A leucine on a loop of this bacterial calcium-binding protein marked the binding site, with a phenylalanine and a run of mixed polar and nonpolar residues on a nearby strand. All complexes described here were predicted, and effects on binding were computed from those models, not measured.

Target sequence: MIEEALIDAYGESEQAAGFFTMLENDLQLPFETQILGAPASVESIDITEDDQLVAVCRAGNFSQRIPLTELPLPSPPPSGAEWILAYRYWRTSAM

Starting minibinder, 64 residues: GELFRPLVDYSSGEELLLVLEAKPSEYEEIIEFVEYLLSEVGYRIVRIERDGNNITIYAEPANN

Co-folded model of the target and the binder:
Amino acid sequence: MIEEALIDAYGESEQAAGFFTMLENDLQLPFETQILGAPASVESIDITEDDQLVAVCRAGNFSQRIPLTELPLPSPPPSGAEWILAYRYWRTSAM
Amino acid sequence: GELFRPLVDYSSGEELLLVLEAKPSEYEEIIEFVEYLLSEVGYRIVRIERDGNNITIYAEPANN
């Protein structure tokens, strides 16, 4: 019972943290993208208290966190962007 | 949770309509971010409507 509950908790939280670790290691940062057609820079990846991965985006003096499921990717995508795609798939398949 | 794509009124070409998902606690930060982005592409915000978890932003070209 307790071990099963820890497995379930670790499964989802550890998997989100695992994607975050892979992005920290492999994703080329910063990289440029376009948001609403305007240039913006993805400067880092972060994880929220709800285990959501977000991109910290800067445009001018403004910054906004954008969910990785919603982040426009440039063409060509940065090195390591396959982890963003894997994260998106994991989020949709976990339903 | 996906970002809403902007809806553009192609018939006029002069007005841009954006519908964004945002919690009320996030409205001001998102509006400032959108205002900056639109100014970079030559638009200015002329009207903002707030409706629960949605923001509707109306913008038009800033050129004379």
């Amino acid at each position: 019972m307790i071990e099963e509950a820890l497995i379930d908790a670790y499964g989802e939280s550890e998997q989100a943290a695992g994607f975050f670790t892979m992005l920290e290691n492999d994703l080329q940062l910063p990289f440029e993208t376009q948001i609403l057609g305007a240039p913006a820079s993805v400067e880092s990846i972060d994880i929220t208290e709800d285990d959501q991965l977000v991109a910290v985006c800067r445009a001018g003096n403004f910054s906004q966190r954008i969910p990785l499921t919603e982040l426009p990717l440039p063409s060509p995508p940065p090195s390591g962007a396959e982890w963003i795609l894997a994260y998106r798939y994991w989020r949709t398949s976990a339903m | 949770g996906e970002l809403f794509r902007p809806l553009v009124d192609y018939s006029s070409g002069e007005e841009l309509l954006l519908v964004l998902e945002a919690k009320p606690s996030e409205y001001e930060e998102i509006i400032e971010f959108v205002e900056y982005l639109l100014s970079e592409v030559g638009y200015r915000i002329v009207r903002i409507e707030r409706d629960g978890n949605n923001i509707t932003i109306y913008a038009e070209p800033a050129n004379n």

In the starting model, binder Pro6, Leu18, Val34 and Leu37 surrounded that leucine, target Leu36. Glu32, Phe33 and Tyr36 of the binder's helix lay against target Phe62. Each variant was made from and compared with the template, the best design so far.

E2R/L18W/L37M was predicted to impair binding. Binder Leu18, on the second strand, and Leu37, on the helix, had shared target Leu36, while binder Glu2 had no steady partner. Larger or more flexible side chains may have fitted the loop poorly, but the variant could not be placed reliably.

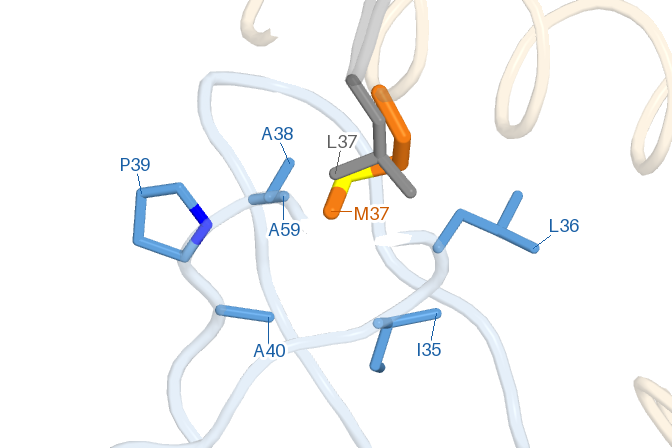
L37M beside target Ile35, Leu36 and Ala38, with the old side chain gray, the new one orange and target residues blue. The close-ups each come from a single predicted structure, whose polar contacts are dashed; the text follows the consensus of the predictions, so the two can differ.

F33S/L37Q was predicted to impair binding severely. Both helix residues had covered target Ile35, with Phe33 also reaching target Phe62 and Gln64. Polar replacements probably stripped away that hydrophobic cover, though the new pose was uncertain.

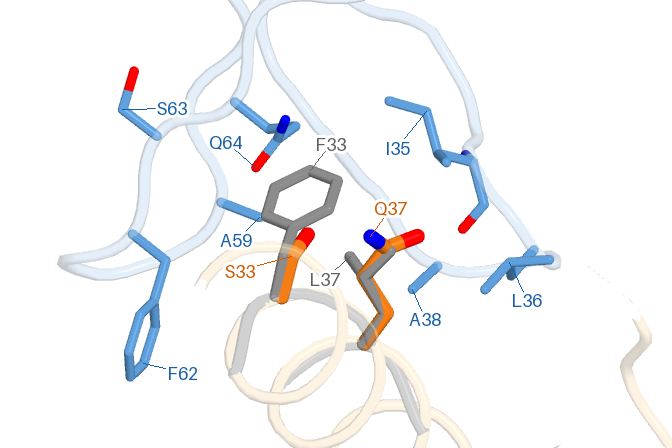
F33S/L37Q with target Ile35, Leu36, Phe62 and Gln64.

E29K/F33D also greatly impaired predicted binding, leaving no trustworthy pose. Helix residue Glu29 had only grazed target Gln64, so the likelier cause was a carboxylate replacing the ring beside target Ile35 and Phe62.

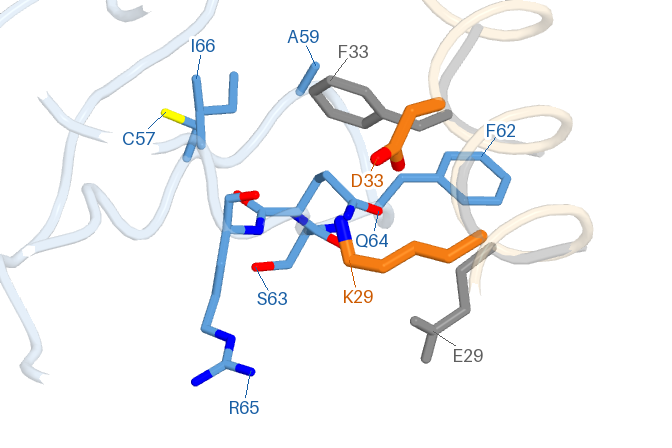
E29K/F33D with target Phe62, Ser63 and Gln64.

P6I/E21Y left predicted binding essentially unchanged, and the template stayed. On the binder's first strand, isoleucine met target Leu36 as proline had, one nonpolar group for another. Position 21, on the second strand, had no steady contact either way.

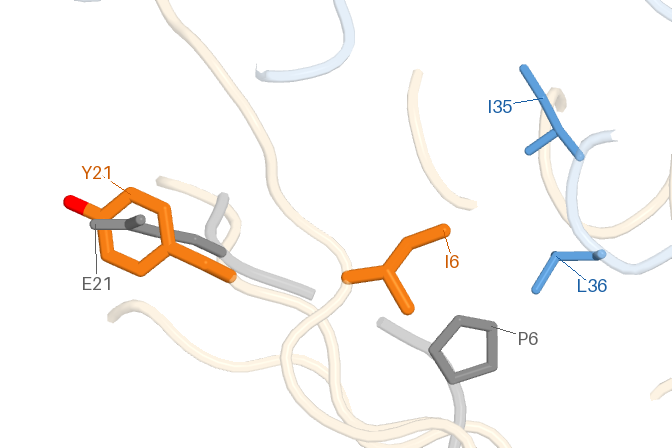
P6I/E21Y with target Ile35 and Leu36.

R5H/E29A was predicted to improve binding and became the template. On the first strand, Arg5 had lacked a steady partner, whereas His5 rested on target Pro67 and Glu70 and hydrogen-bonded to the latter, a double role that suits an imidazole ring. Binder Leu3 gained target Val54 and Arg65, and binder Phe4 gained target Gln64, although Leu18 eased off the target loop. Ala29 remained marginal, so the histidine was the more plausible contributor, but neither mutation was tested alone.

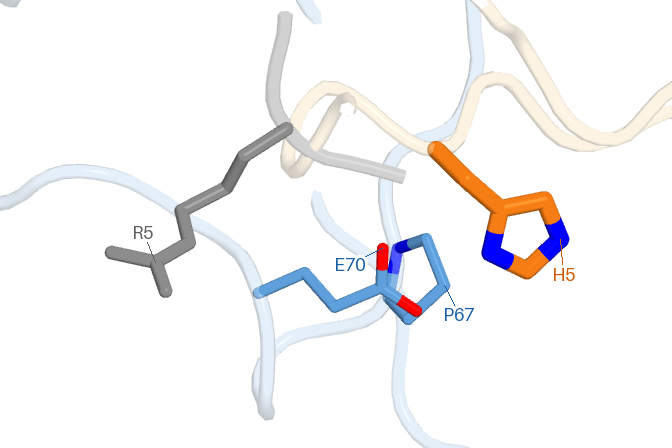
R5H with target Pro67 and Glu70.

L16E/E40A impaired binding in the prediction. Position 16, on the second strand, stayed out of steady contact, and helix position 40 brushed target Ala38 before and after. These contacts did not explain the loss.

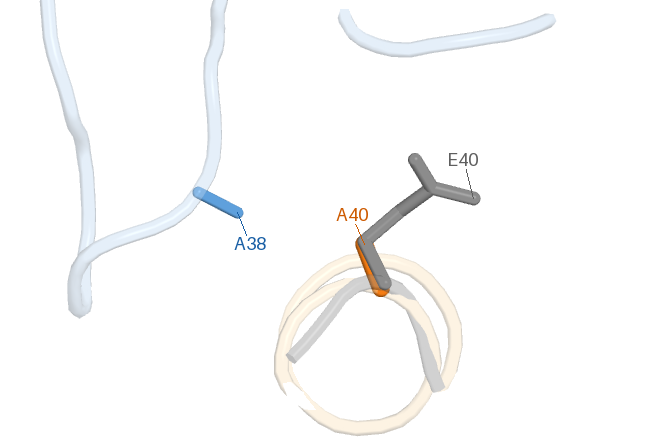
E40A with target Ala38.

For L3Y/F33H, the predicted impairment was large. Binder Leu3 had lain against target Val54, Arg65 and Pro67, and binder Phe33 against target Ala59, Phe62 and Gln64. Tyrosine may have been too bulky and histidine too polar, but no dependable pose emerged to check either idea.

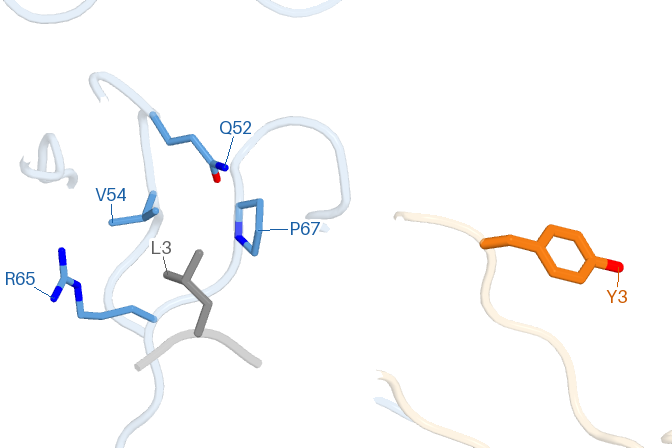
L3Y with target Val54, Arg65 and Pro67.

F4W/Y36I was expected to impair binding. Binder Phe4 had sat among target Ile35, Leu36, Gln64 and Ile66, its backbone hydrogen-bonded to that of target Arg65. Tryptophan lost Ile35 and traded that bond for one to target Glu70, while binder Leu3 came away. On the helix, the shorter Ile36 no longer reached target Gly60.

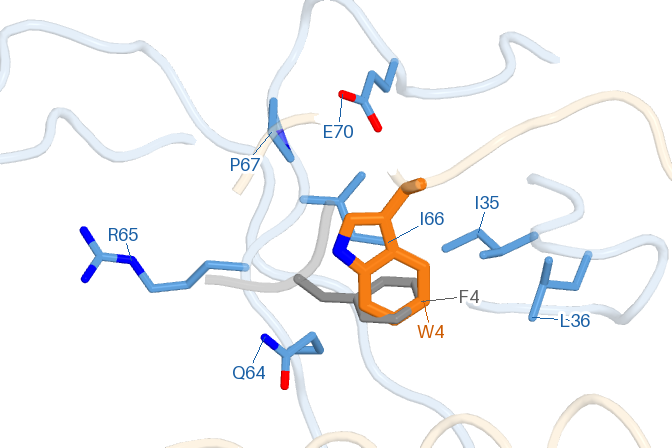
F4W with target Leu36, Gln64, Arg65, Ile66 and Glu70.

H5R/L16E/V41A likewise impaired modelled binding. Restoring binder Arg5 gave up the contacts with target Pro67 and Glu70, and shortening helix residue Val41 kept target Gly37 but lost Ala38. Binder Glu16 again found no steady partner.

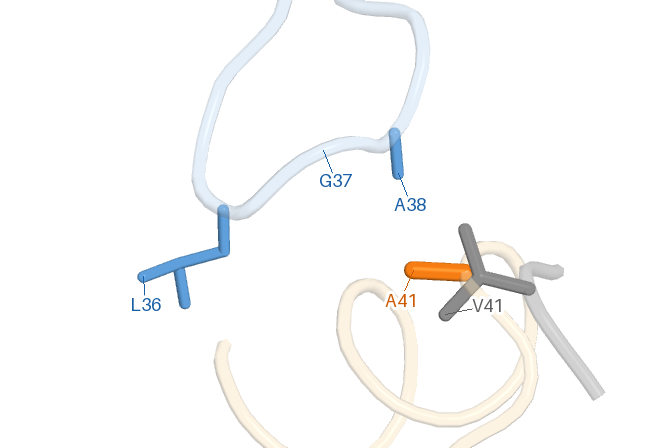
V41A with target Leu36, Gly37 and Ala38.

H5R/R50Y was predicted to impair binding too. This time binder Arg5 formed a salt bridge with target Glu70, yet it lost the packing on Pro67; binder position 50, on the third strand, stayed outside the interface. Complementary charge apparently could not replace the fit of the histidine ring.

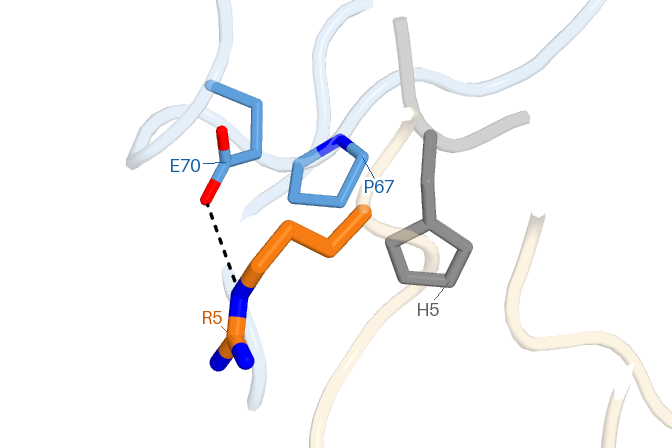
H5R with target Pro67 and Glu70.

With F4I/H5R/A29E, computed binding was impaired. The variant undid both adopted mutations and removed an aromatic ring from the first strand. Binder Ile4 only skimmed target Gln64 through Pro67, without the backbone bond to Arg65, and binder Arg5 scarcely reached target Glu70.

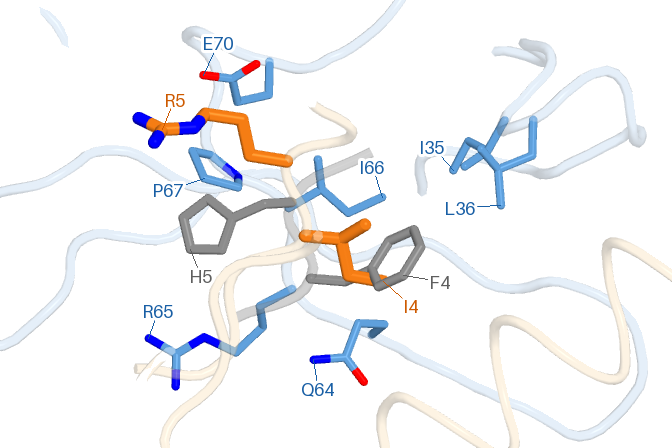
F4I/H5R with target Gln64, Arg65, Ile66, Pro67 and Glu70.

F4I/E21Y was also predicted to impair binding. The binder shifted, neither new side chain made steady contact, and its His5 left target Pro67. Taken with the other position 4 variants, this suggested that phenylalanine seated the first strand better than a smaller branched group or a larger ring.

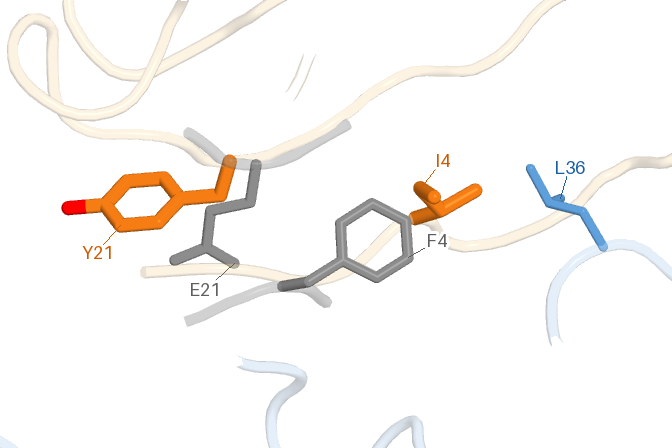
F4I/E21Y with target Leu36.

L18H/I30V/Y36I sharply impaired predicted binding, and the binder's placement became unreliable. Its Leu18 and Ile30 had only light contact with target Leu36 and Gln64, respectively, whereas its Tyr36 had spanned target Ala59, Gly60 and Phe62. The earlier variant carrying Y36I suffered less, so the other mutations probably mattered here, perhaps by putting a polar ring near the target's leucine.

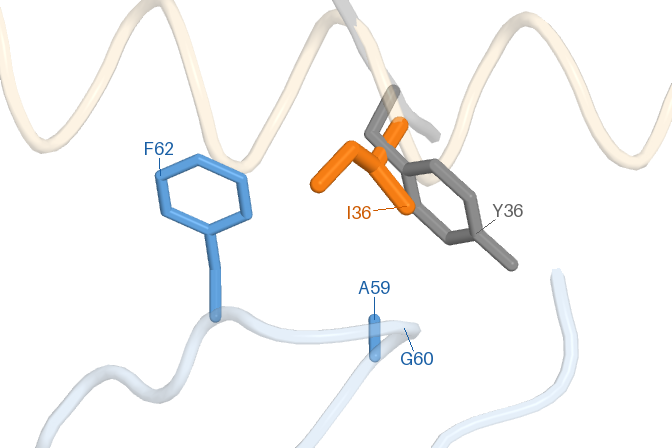
Y36I with target Ala59, Gly60 and Phe62.

A large impairment was also predicted for E2D/F33H/V41I, which gave no credible pose. Binder Glu2 had been peripheral, and binder Val41 had lain on target Gly37 and Ala38. Suspicion fell on the loss of Phe33 beside target Phe62, since both variants carrying F33H fared very poorly.

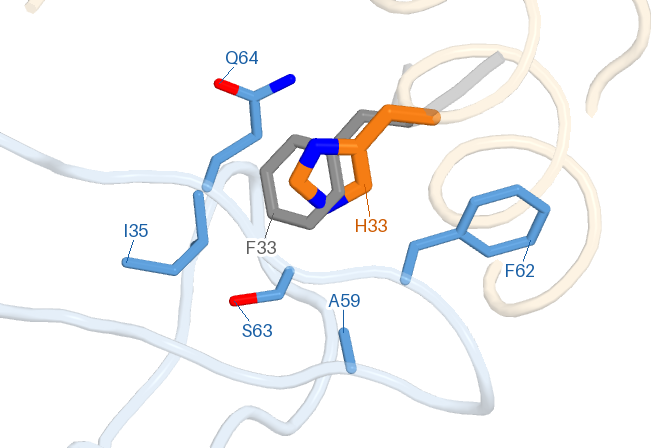
F33H with target Ala59, Phe62 and Gln64.

Y10I/Y36L was computed to impair binding. First-strand position 10 lost its faint touch on target Leu36. On the helix, the new leucine kept target Ala59 and Phe62 but missed Gly60, as isoleucine had, suggesting that the longer, flat tyrosine covered this turn better.

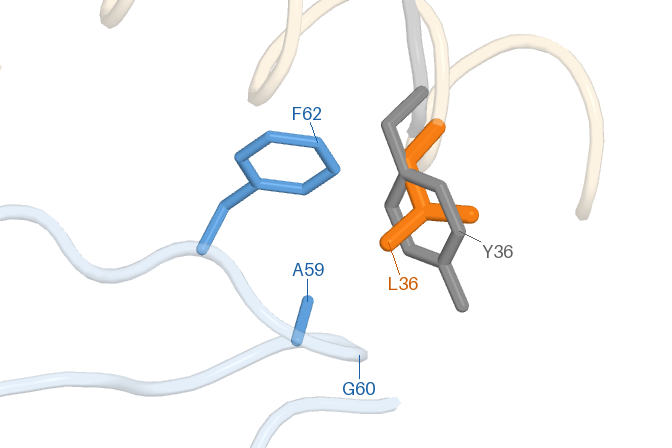
Y36L with target Ala59, Gly60 and Phe62.

F4S/L37E was predicted to impair binding heavily. Both original binder residues had pressed on target Ile35 and Leu36. The variant could not be positioned with confidence, but serine offers little nonpolar surface and glutamate is costly to bury, so neither seemed suited to that patch.

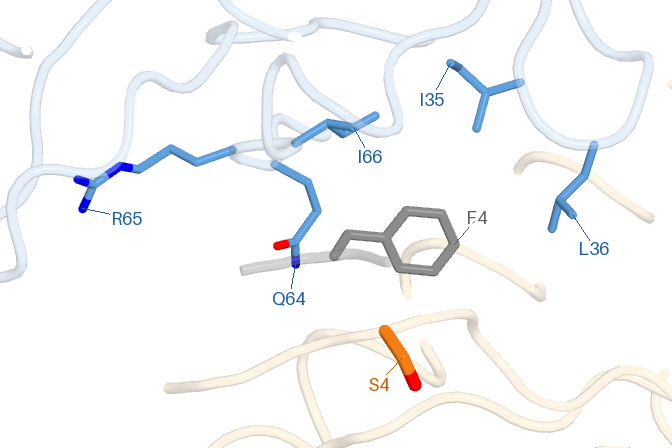
F4S with target Ile35, Leu36, Gln64 and Ile66.

P6V/L16E/Y43N was predicted to improve binding greatly and became the template. Binder Pro6 had touched target Ile66 and Glu70; Val6 had no steady contact, and the whole binder shifted. Its Leu3 let go, its Val8 and the previously idle position 16 met target Leu36, and its Leu18 settled on target Ile35 and Leu36. The second strand now ran along the target, with binder Glu21 pairing backbone to backbone with target Arg65 and forming a salt bridge to it.

Position 43, on the binder's third strand, had no steady contact before or after, and L16E had already appeared in two poorer variants. Proline lacks a backbone NH and disturbs strands, whereas valine favors them, so P6V may have permitted the new arrangement. No variant isolated its effect, however.

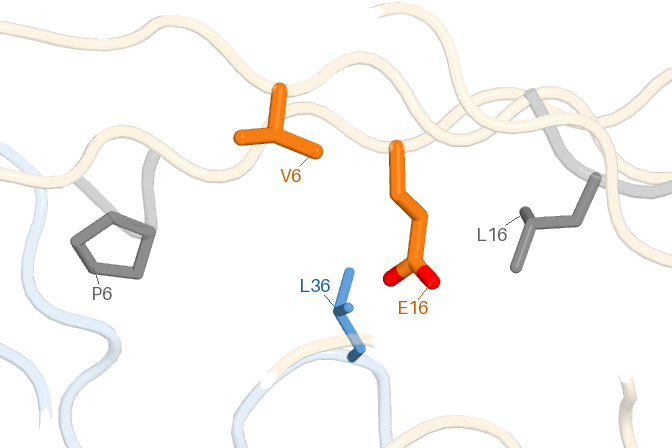
P6V/L16E with target Leu36.

V8M/L20V made no appreciable difference to predicted binding and was not kept. Binder Met8 still covered target Leu36. On the second strand, the smaller Val20 only grazed target Gln64 and Ile66, where leucine had packed, and binder Leu18 lost target Ile35. Either this looser packing was tolerated or the two mutations offset each other.

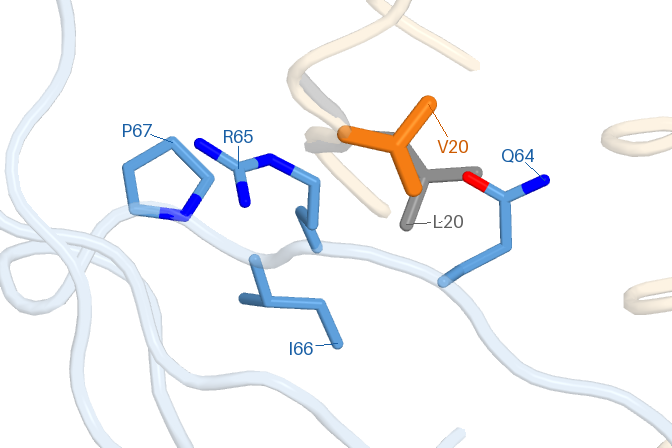
L20V with target Gln64, Arg65, Ile66 and Pro67.

E21Y/F33T/V41F was predicted to impair binding. Binder Tyr21 kept the backbone pairing and hydrogen-bonded to target Asp50, but forfeited the salt bridge to target Arg65. Binder Thr33 lost target Ser63 while gaining a hydrogen bond to Gln64, and binder Phe41 added target Gly37. Binder Leu18 and Leu20 both left target Ile66. The new contacts apparently did not repay the lost charge pairing and packing.

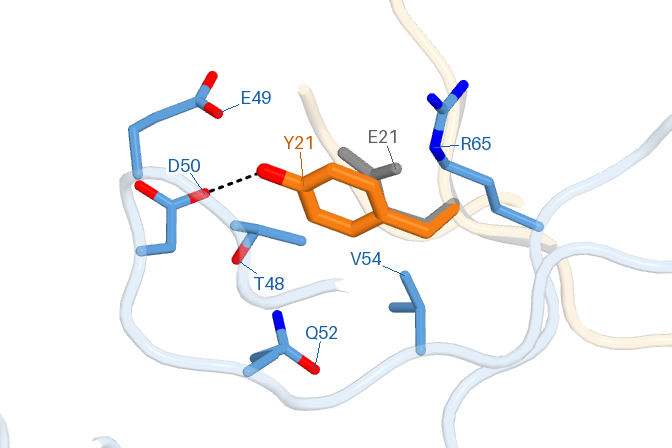
E21Y with target Thr48, Asp50, Val54 and Arg65.

The best design overall carried R5H/P6V/L16E/E29A/Y43N and was predicted to bind far better than the starting one.

Final sequence: GELFHVLVDYSSGEEELLVLEAKPSEYEAIIEFVEYLLSEVGNRIVRIERDGNNITIYAEPANN

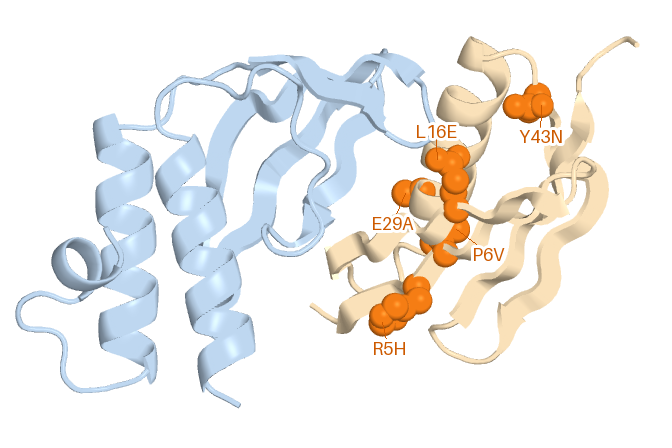
The final complex, with the target pale blue, the binder pale orange and side chains that differ from the start as orange spheres.

The predictions favored a binder that enclosed target Ile35, Leu36 and Ala38 in mostly aliphatic side chains, here Val8, Leu18, Leu37 and Val41. They also favored aromatic rings at binder positions 33 and 36 against target Phe62, with the tyrosine reaching target Gly60. In the best pose, the binder's second strand followed the target's strand: binder Val19 lay on target Pro67 and Glu70, binder Leu20 on target Gln64 and Ile66, and an acidic residue at binder position 21 held target Arg65 through both backbone and charge. Binder Phe4 and His5 had served much of that stretch in the earlier pose.

Although mutations always came in groups, the modelled pattern argued against polar or charged residues at binder positions 33 and 37, against shorter aliphatic replacements for binder Tyr36 and, more tentatively, against restoring proline to the first strand or giving up the charge opposite target Arg65.